The starting design is a 116-residue minibinder that sits against AF_1993, an uncharacterized protein from Archaeoglobus fulgidus. Its second strand pairs with a strand of the target, while its first helix rests against the target's N-terminal region. All structures and binding effects described here are computed, not measured.

Target sequence: NYYYEANYDKELVAYDEGVFNDRVHFTSELLGPGTYRIIAGGTGIVEDIEIIDRSGNVVAKHEDTTNLLYGSSNSFVVRVNYAPPNPGEEYEATIEIYRYVEK

Starting design: SKVVIVIIIEADSYHEAIRLSFEILMFALELARKLGIIIMWHIKVEDGTIEIEIFVEAEDPEVAREFAKKIEQLAREIADQMGVKVEIVIIVGEDPEEALELAERAYELARRLREE

The two are predicted to dock like this:
Amino acid sequence: NYYYEANYDKELVAYDEGVFNDRVHFTSELLGPGTYRIIAGGTGIVEDIEIIDRSGNVVAKHEDTTNLLYGSSNSFVVRVNYAPPNPGEEYEATIEIYRYVEK
Amino acid sequence: SKVVIVIIIEADSYHEAIRLSFEILMFALELARKLGIIIMWHIKVEDGTIEIEIFVEAEDPEVAREFAKKIEQLAREIADQMGVKVEIVIIVGEDPEEALELAERAYELARRLREE
């Protein structure tokens, strides 16, 4: 993580956080072409990170990761799906999305 | 048609591997614009290696294959121009999981043969 960040500037383009007790998702605004770092955090379970094209189709799904380095030559939307660690249990969910730009 | 290109890069330093990966991706983006195709990519940074998965969406399968061929040529040319020994494994396929498995196996084999 740090090696890639040290070589390129990054700009925070989305941030959200909350406390929940059921399944929830975060959906970004439409992001332009480029390389992004998507960091899903908190105390809940991150079930997956989905990449959705301009037409609303899921074009990629990333399971088993909470820190994704992803890019596209087209615009896309990021959706992160969260679940409680145990049924009904309160948890925190956070999301940070950065866009990488050349120095 | 869908084509996936898996590139595994190991160089003498992470700095050089990261730089090579970025140059490959910048060229890939420019080439995609010229060919009128859509690409997506995922980058993994693990213990001394950088793995790039490039997903190519093209109506004409021949265009997707041309893209993959040019990316492979560029990766090798840039590695040569950097003047640094790099291990580059490139697999082109249609199934991402299978292509990744083949790339990892090929990388491990190439690494073992060099060390002996």

Binder residues Ile39, Trp41 and Ile43 make backbone hydrogen bonds to the target's Ser73, Gly71 and Leu69, respectively. Between them, Met40 and His42 add side-chain packing. On the binder's helix, Tyr14, Ile18 and Phe22 meet a group of target tyrosines (Tyr3, Tyr4 and Tyr8), and Leu29 lies against the target's Ser73.

## Trial 1: Trp41Leu

The binder's Trp41 rests on target residues Gly34, Gly71 and Ser72 and hydrogen-bonds to Thr35. Carrying Trp41Leu, the design is predicted to bind more weakly than the start, which remains the current lead.

The variant has no reliable pose, so its contacts are unknown. Glycines leave a flat, exposed stretch of backbone that suits a broad ring, and a smaller, branched leucine probably covers it poorly.

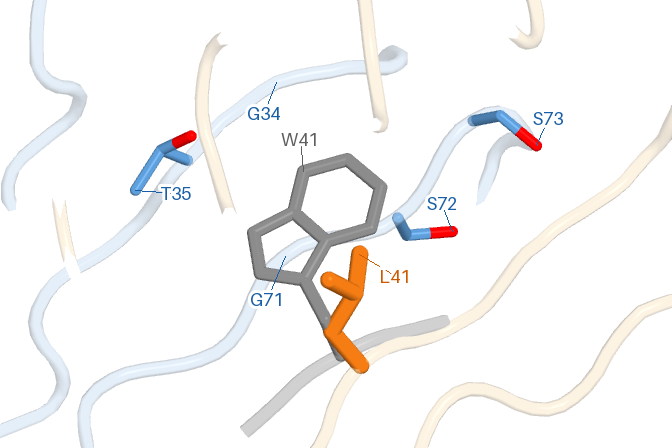
Trp41Leu, with the old side chain in gray, the new one in orange, and target residues including Gly34, Thr35 and Gly71 in blue. Each close-up shows one of several predicted models, with close polar atoms joined by dashes; some don't hold up in repeat predictions, and the text doesn't count them.

## Trial 2: Ile18Gln

On the binder's helix, Ile18 nestles against the target's Tyr3 and Tyr4. Incorporating Ile18Gln is expected to reduce affinity, and isoleucine stays.

Again, the binder cannot be placed with confidence. A plausible explanation is that the tyrosine rings prefer a hydrophobic neighbor, whereas burying glutamine's amide costs hydrogen bonds to water.

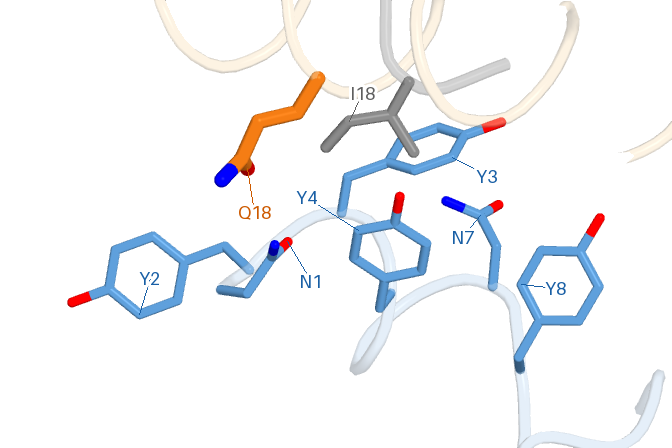
Ile18Gln beside the target's N-terminal residues, including Tyr3, Tyr4 and Tyr8.

## Trial 3: Met26Arg

Met26, farther along the binder's helix, only grazes the target's Glu102. A note on Met26Arg: it improves predicted affinity for the target, and the variant becomes the current lead.

Arginine also makes only marginal contact with that glutamate, so the contacts do not explain the gain. A positive charge near an acidic residue may help at a distance, but no salt bridge appears.

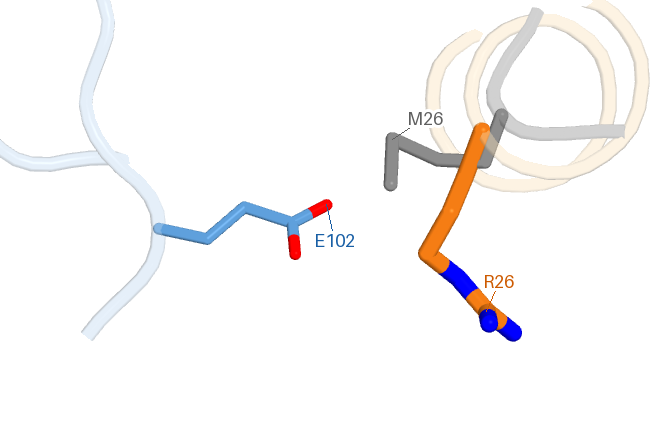
Met26Arg with the target's Glu102.

## Trial 4: Phe22Trp and Trp41Phe

In the current lead, Phe22 lies against the target's Tyr4 and Tyr8, while Trp41 covers the target's glycine patch and hydrogen-bonds to Thr35. In a word, the prediction for Phe22Trp with Trp41Phe is "worse", and neither is kept.

The binder's Trp22 retains both tyrosines and also reaches target Thr35 and Tyr100. Its Phe41 contacts target Thr35, Tyr70 and Gly71 and preserves the backbone pairing, but loses the hydrogen bond to Thr35. The binder's Glu23 also comes close to the target's like-charged Glu102. The lost bond or the repulsion could outweigh the added packing, though the two mutations cannot be judged separately.

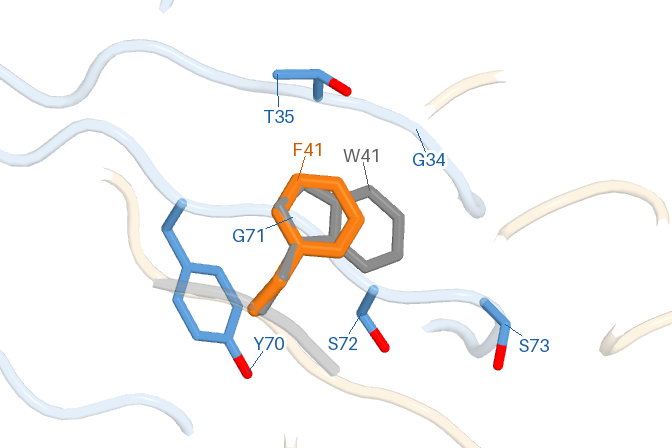
Trp41Phe among target residues including Thr35, Tyr70 and Gly71.

## Trial 5: Ser21Phe and Ile43Val

The binder's Ser21 hydrogen-bonds to target Tyr4, and its Ile43 sits against target Tyr4 and Leu69. The computed verdict on Ser21Phe with Ile43Val is a slightly impaired binder, so the current lead stands.

Valine keeps the backbone bond and packing with the target's Leu69, which phenylalanine only brushes. Binder positions 18, 21 and 43 all lose contact with target Tyr4, and contacts with target Ser72 and Ser73 thin out. New hydrogen bonds from binder His15 to target Tyr2 and Glu5 may partly compensate.

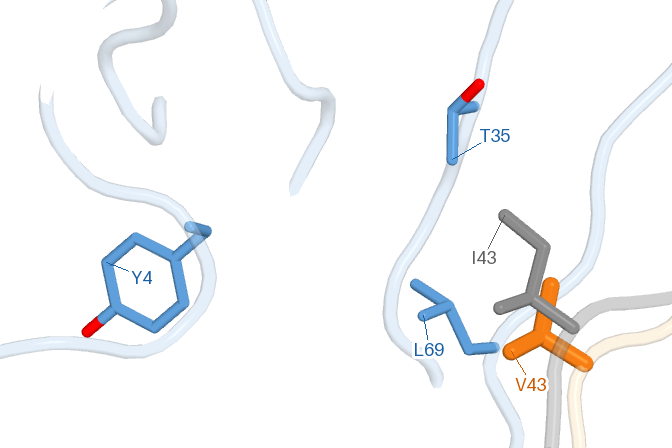
Ile43Val with the target's Tyr4, Thr35 and Leu69.

## Trial 6: Ile38Ser and Trp41His

The binder's Ile38 lightly touches target Ser73 and Asn74, and its Trp41 occupies the patch around target Thr35 and Gly71. Together, Ile38Ser and Trp41His are predicted to be highly detrimental to binding, and both are dropped.

No dependable pose emerges. Histidine offers a smaller, more polar ring, and serine favors a strand less than isoleucine does, so either or both could be responsible.

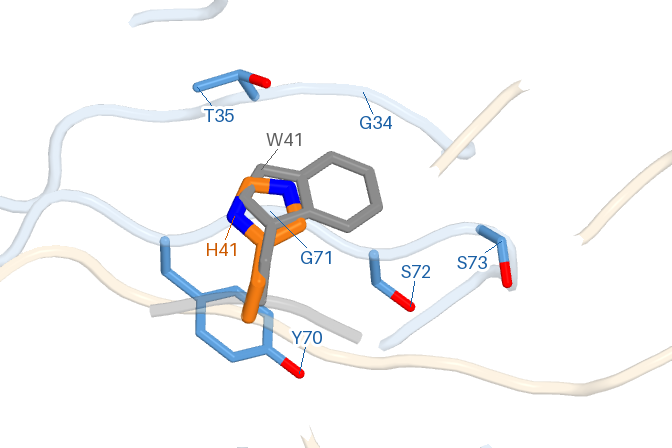
Trp41His with the target's Gly34, Thr35 and Tyr70 through Ser73.

## Trial 7: His15Glu and Trp41Tyr

His15 on the binder's helix just reaches the target's Asn7, while binder Trp41 both packs against and hydrogen-bonds to target Thr35. Carrying His15Glu and Trp41Tyr, the design is predicted to bind more strongly than the current lead, and takes its place.

Glutamate's contact with target Asn7 is just as faint. Tyrosine lies on target Thr35 and Gly71, keeping both the Thr35 hydrogen bond and the backbone pairing. A large ring with a polar group seems to suit this site, although the gain belongs to the pair of mutations.

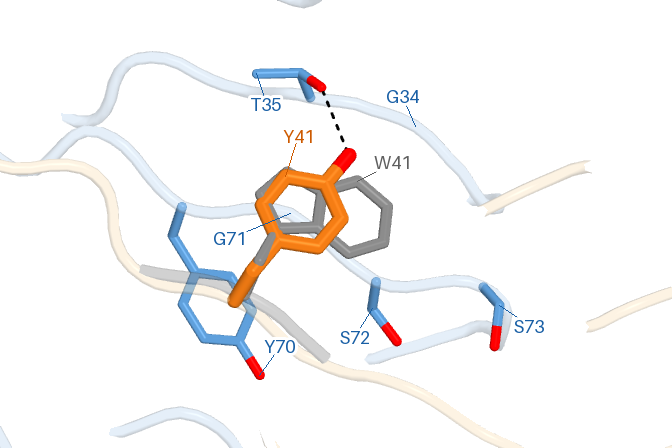
Trp41Tyr beside target residues including Gly34, Thr35 and Gly71.

## Trial 8: Ile39Ser

The binder's Ile39 engages target Ser72 and Ser73 through backbone hydrogen bonds. Incorporating Ile39Ser is expected to reduce affinity sharply, so the current lead is unchanged.

The modelled placement is too uncertain to interpret. Serine has the same backbone groups, which suggests an indirect effect: isoleucine's branched, hydrophobic side chain may hold the strand in the shape needed for pairing.

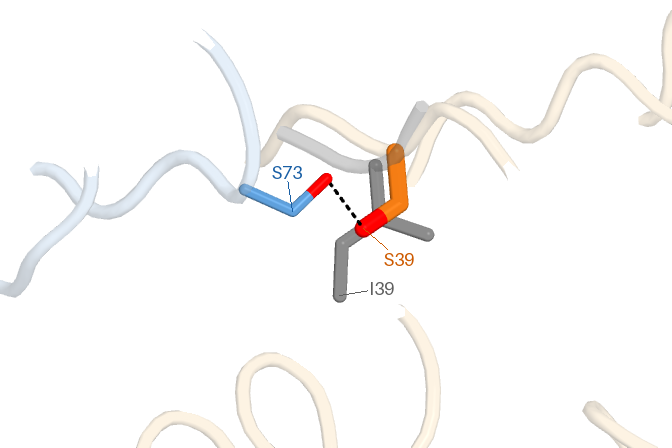
Ile39Ser next to the target's Ser73.

## Trial 9: Met40Phe and His42Gly

The binder's Met40 leans on target Val59 and Tyr70, and its His42 on target His62 and Leu68. The note on Met40Phe with His42Gly is that the pair weakens predicted affinity, and neither is carried forward.

Phenylalanine keeps methionine's partners and adds the target's Ile51 and Ser72. Glycine gives up histidine's packing and merely skims target Leu69 and Tyr70. The binder's helix gains contacts with the target's first three residues, but its Ile18 loses target Tyr4. Removing the side chain at position 42 may cost both packing and strand rigidity, though phenylalanine could also contribute to the loss.

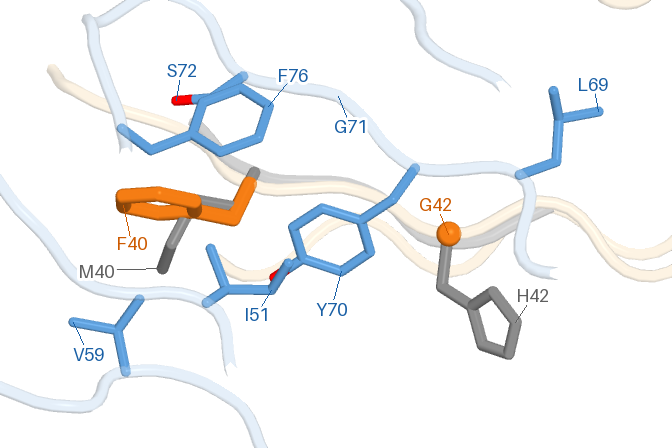
Met40Phe and His42Gly with target residues including Ile51, Val59, Leu69 and Tyr70.

## Trial 10: Tyr41Ser

The binder's Tyr41 covers target Thr35 and Gly71 and hydrogen-bonds to the threonine. Summed up briefly, the prediction for Tyr41Ser is "far worse", and tyrosine stays.

There is no trustworthy pose to inspect. Serine retains a hydroxyl, but presumably lacks both the reach to place it and the surface to cover the patch.

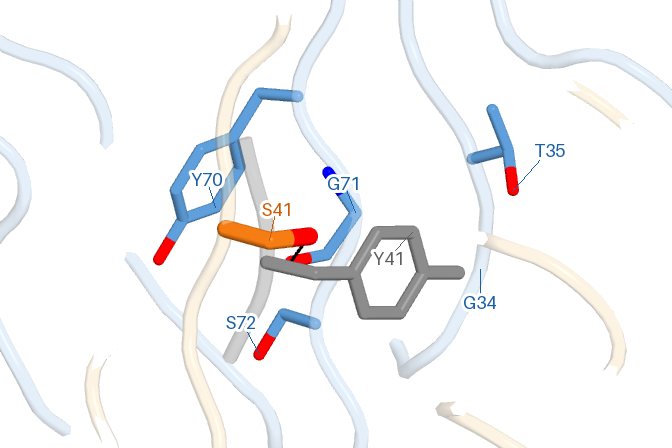
Tyr41Ser with the target's Gly34, Thr35, Tyr70, Gly71 and Ser72.

## Trial 11: Ser21Leu and His42Arg

The binder's Ser21 hydrogen-bonds to target Tyr4, and its His42 rests against target His62 and Leu68. For the variant with Ser21Leu and His42Arg, the computed verdict is an improved binder, which becomes the current lead.

Arginine preserves histidine's packing and adds a salt bridge to the target's Asp64. Binder Tyr41 also picks up target Ser72, while the new leucine has no consistent target contact. The salt bridge is an appealing explanation, but leucine could also help by stabilizing the helix, and neither mutation is tested alone.

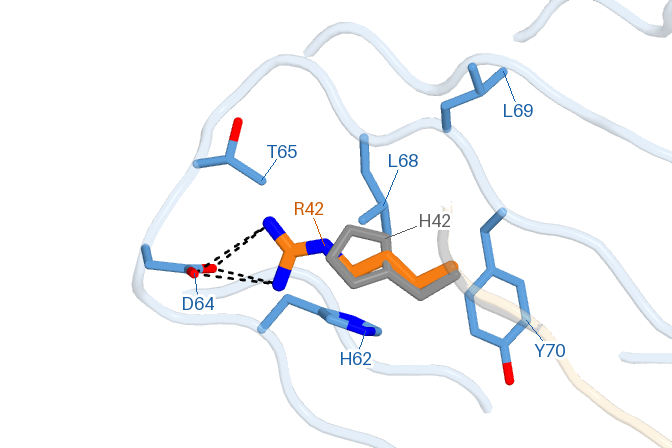
His42Arg among target residues including His62, Asp64 and Leu68.

## Trial 12: Tyr41Thr

The binder's Tyr41 now lies across target Thr35, Gly71 and Ser72, with hydrogen bonds to Thr35 and the backbone of Gly34. Relative to the current lead, Tyr41Thr is predicted to be strongly detrimental to binding, and it is set aside.

The variant cannot be positioned reliably. Threonine suits strands and carries a hydroxyl, so the result suggests that these properties cannot replace a large ring.

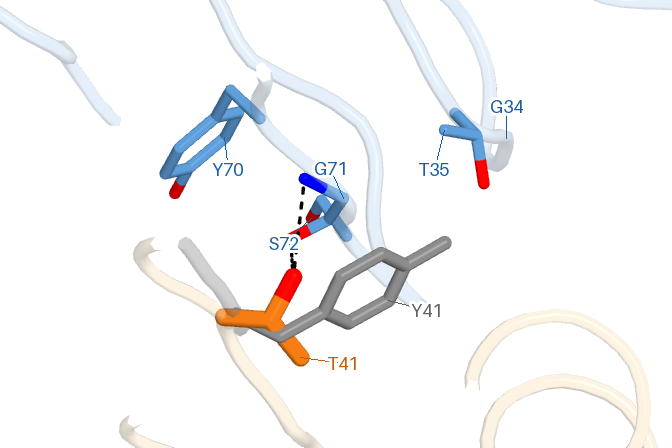
Tyr41Thr beside target residues including Gly34, Thr35, Gly71 and Ser72.

## Trial 13: Glu15Tyr and Ile18Trp

In the current lead, Glu15 contacts the target's Tyr3, and Ile18 the target's Tyr4. Carrying Glu15Tyr and Ile18Trp, the design is expected to bind about as well as before, so the current lead is retained.

The new tyrosine packs against and hydrogen-bonds to target Asn7, and tryptophan spans target Tyr4, Glu5 and Leu69. Binder residues Tyr14, Arg19 and Phe22 gain contacts too. The contacts do not explain why this broader interface brings no advantage.

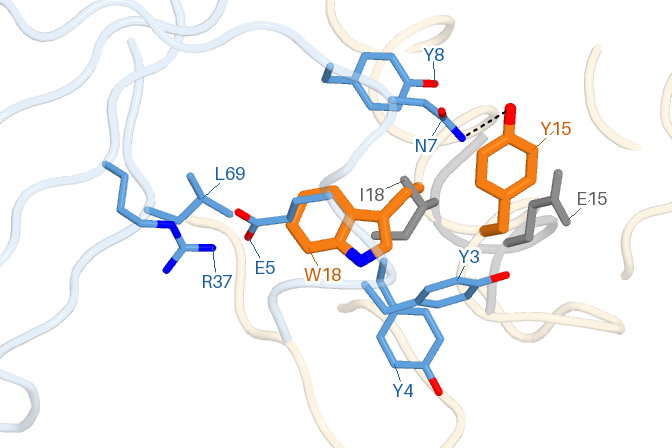
Ile18Trp and Glu15Tyr with target residues including Tyr3, Tyr4, Glu5, Asn7 and Leu69.

## Trial 14: Glu15Trp

Here the binder's Glu15, which lies against target Tyr3, changes alone. Incorporating Glu15Trp is predicted to leave affinity essentially unaltered, and glutamate stays.

Tryptophan settles against the target's Tyr4 and Ala6. Binder Tyr14 gains contact with target Tyr4, and both it and the backbone of binder Val45 hydrogen-bond to target Asn1. With such different side chains faring alike, position 15 appears tolerant.

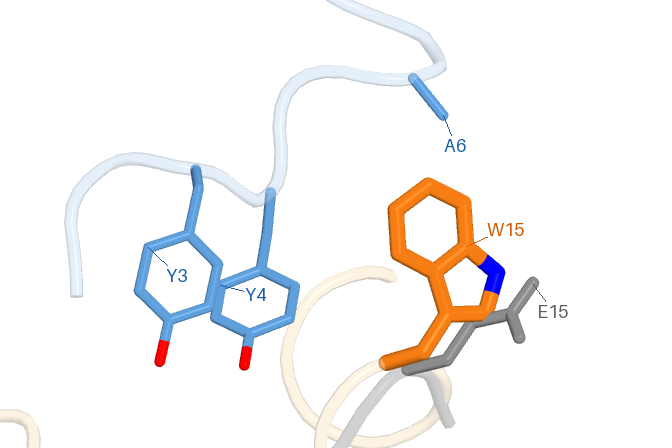
Glu15Trp with the target's Tyr3, Tyr4 and Ala6.

## The final design and what the target wants

The best design overall comes from trial 11. It carries His15Glu, Ser21Leu, Met26Arg, Trp41Tyr and His42Arg, and is predicted to bind far better than the start.

Final design: SKVVIVIIIEADSYEEAIRLLFEILRFALELARKLGIIIMYRIKVEDGTIEIEIFVEAEDPEVAREFAKKIEQLAREIADQMGVKVEIVIIVGEDPEEALELAERAYELARRLREE

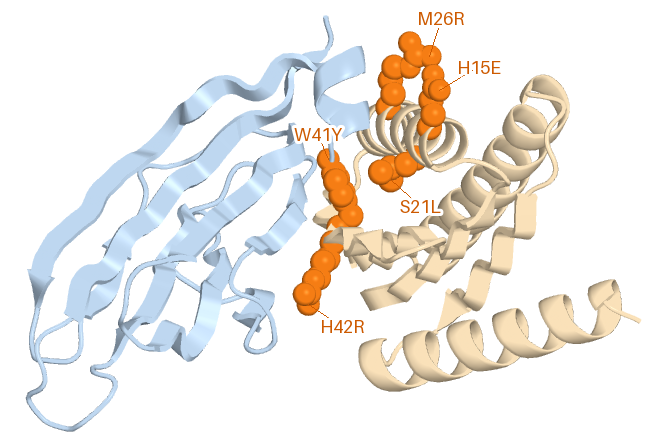
The whole final complex, with the target in pale blue, the binder in pale orange and the side chains that differ from the start as orange spheres.

The predictions favor a binder strand paired through positions 39, 41 and 43 to the target's Ser73, Gly71 and Leu69. Binder position 41 does best with a large aromatic ring that can hydrogen-bond to target Thr35, as tyrosine and tryptophan do. Around it, the favored strand has isoleucines at 39 and 43, methionine at 40 against target Val59 and Tyr70, and arginine at 42 within reach of target Asp64.

On the binder's helix, the predictions favor hydrophobic residues at 18 and 22 against the target's tyrosines, and arginine at 26 near target Glu102. Leucine is accommodated at 21, and position 15 accepts varied side chains. The predictions argue against small or nonaromatic residues at 41, serine at 39 and glutamine at 18. Less certainly, because these come in paired mutations, they disfavor histidine or phenylalanine at 41, serine at 38 and glycine at 42. Adding bulky rings to the helix brings no predicted gain in these variants, even where it adds contacts.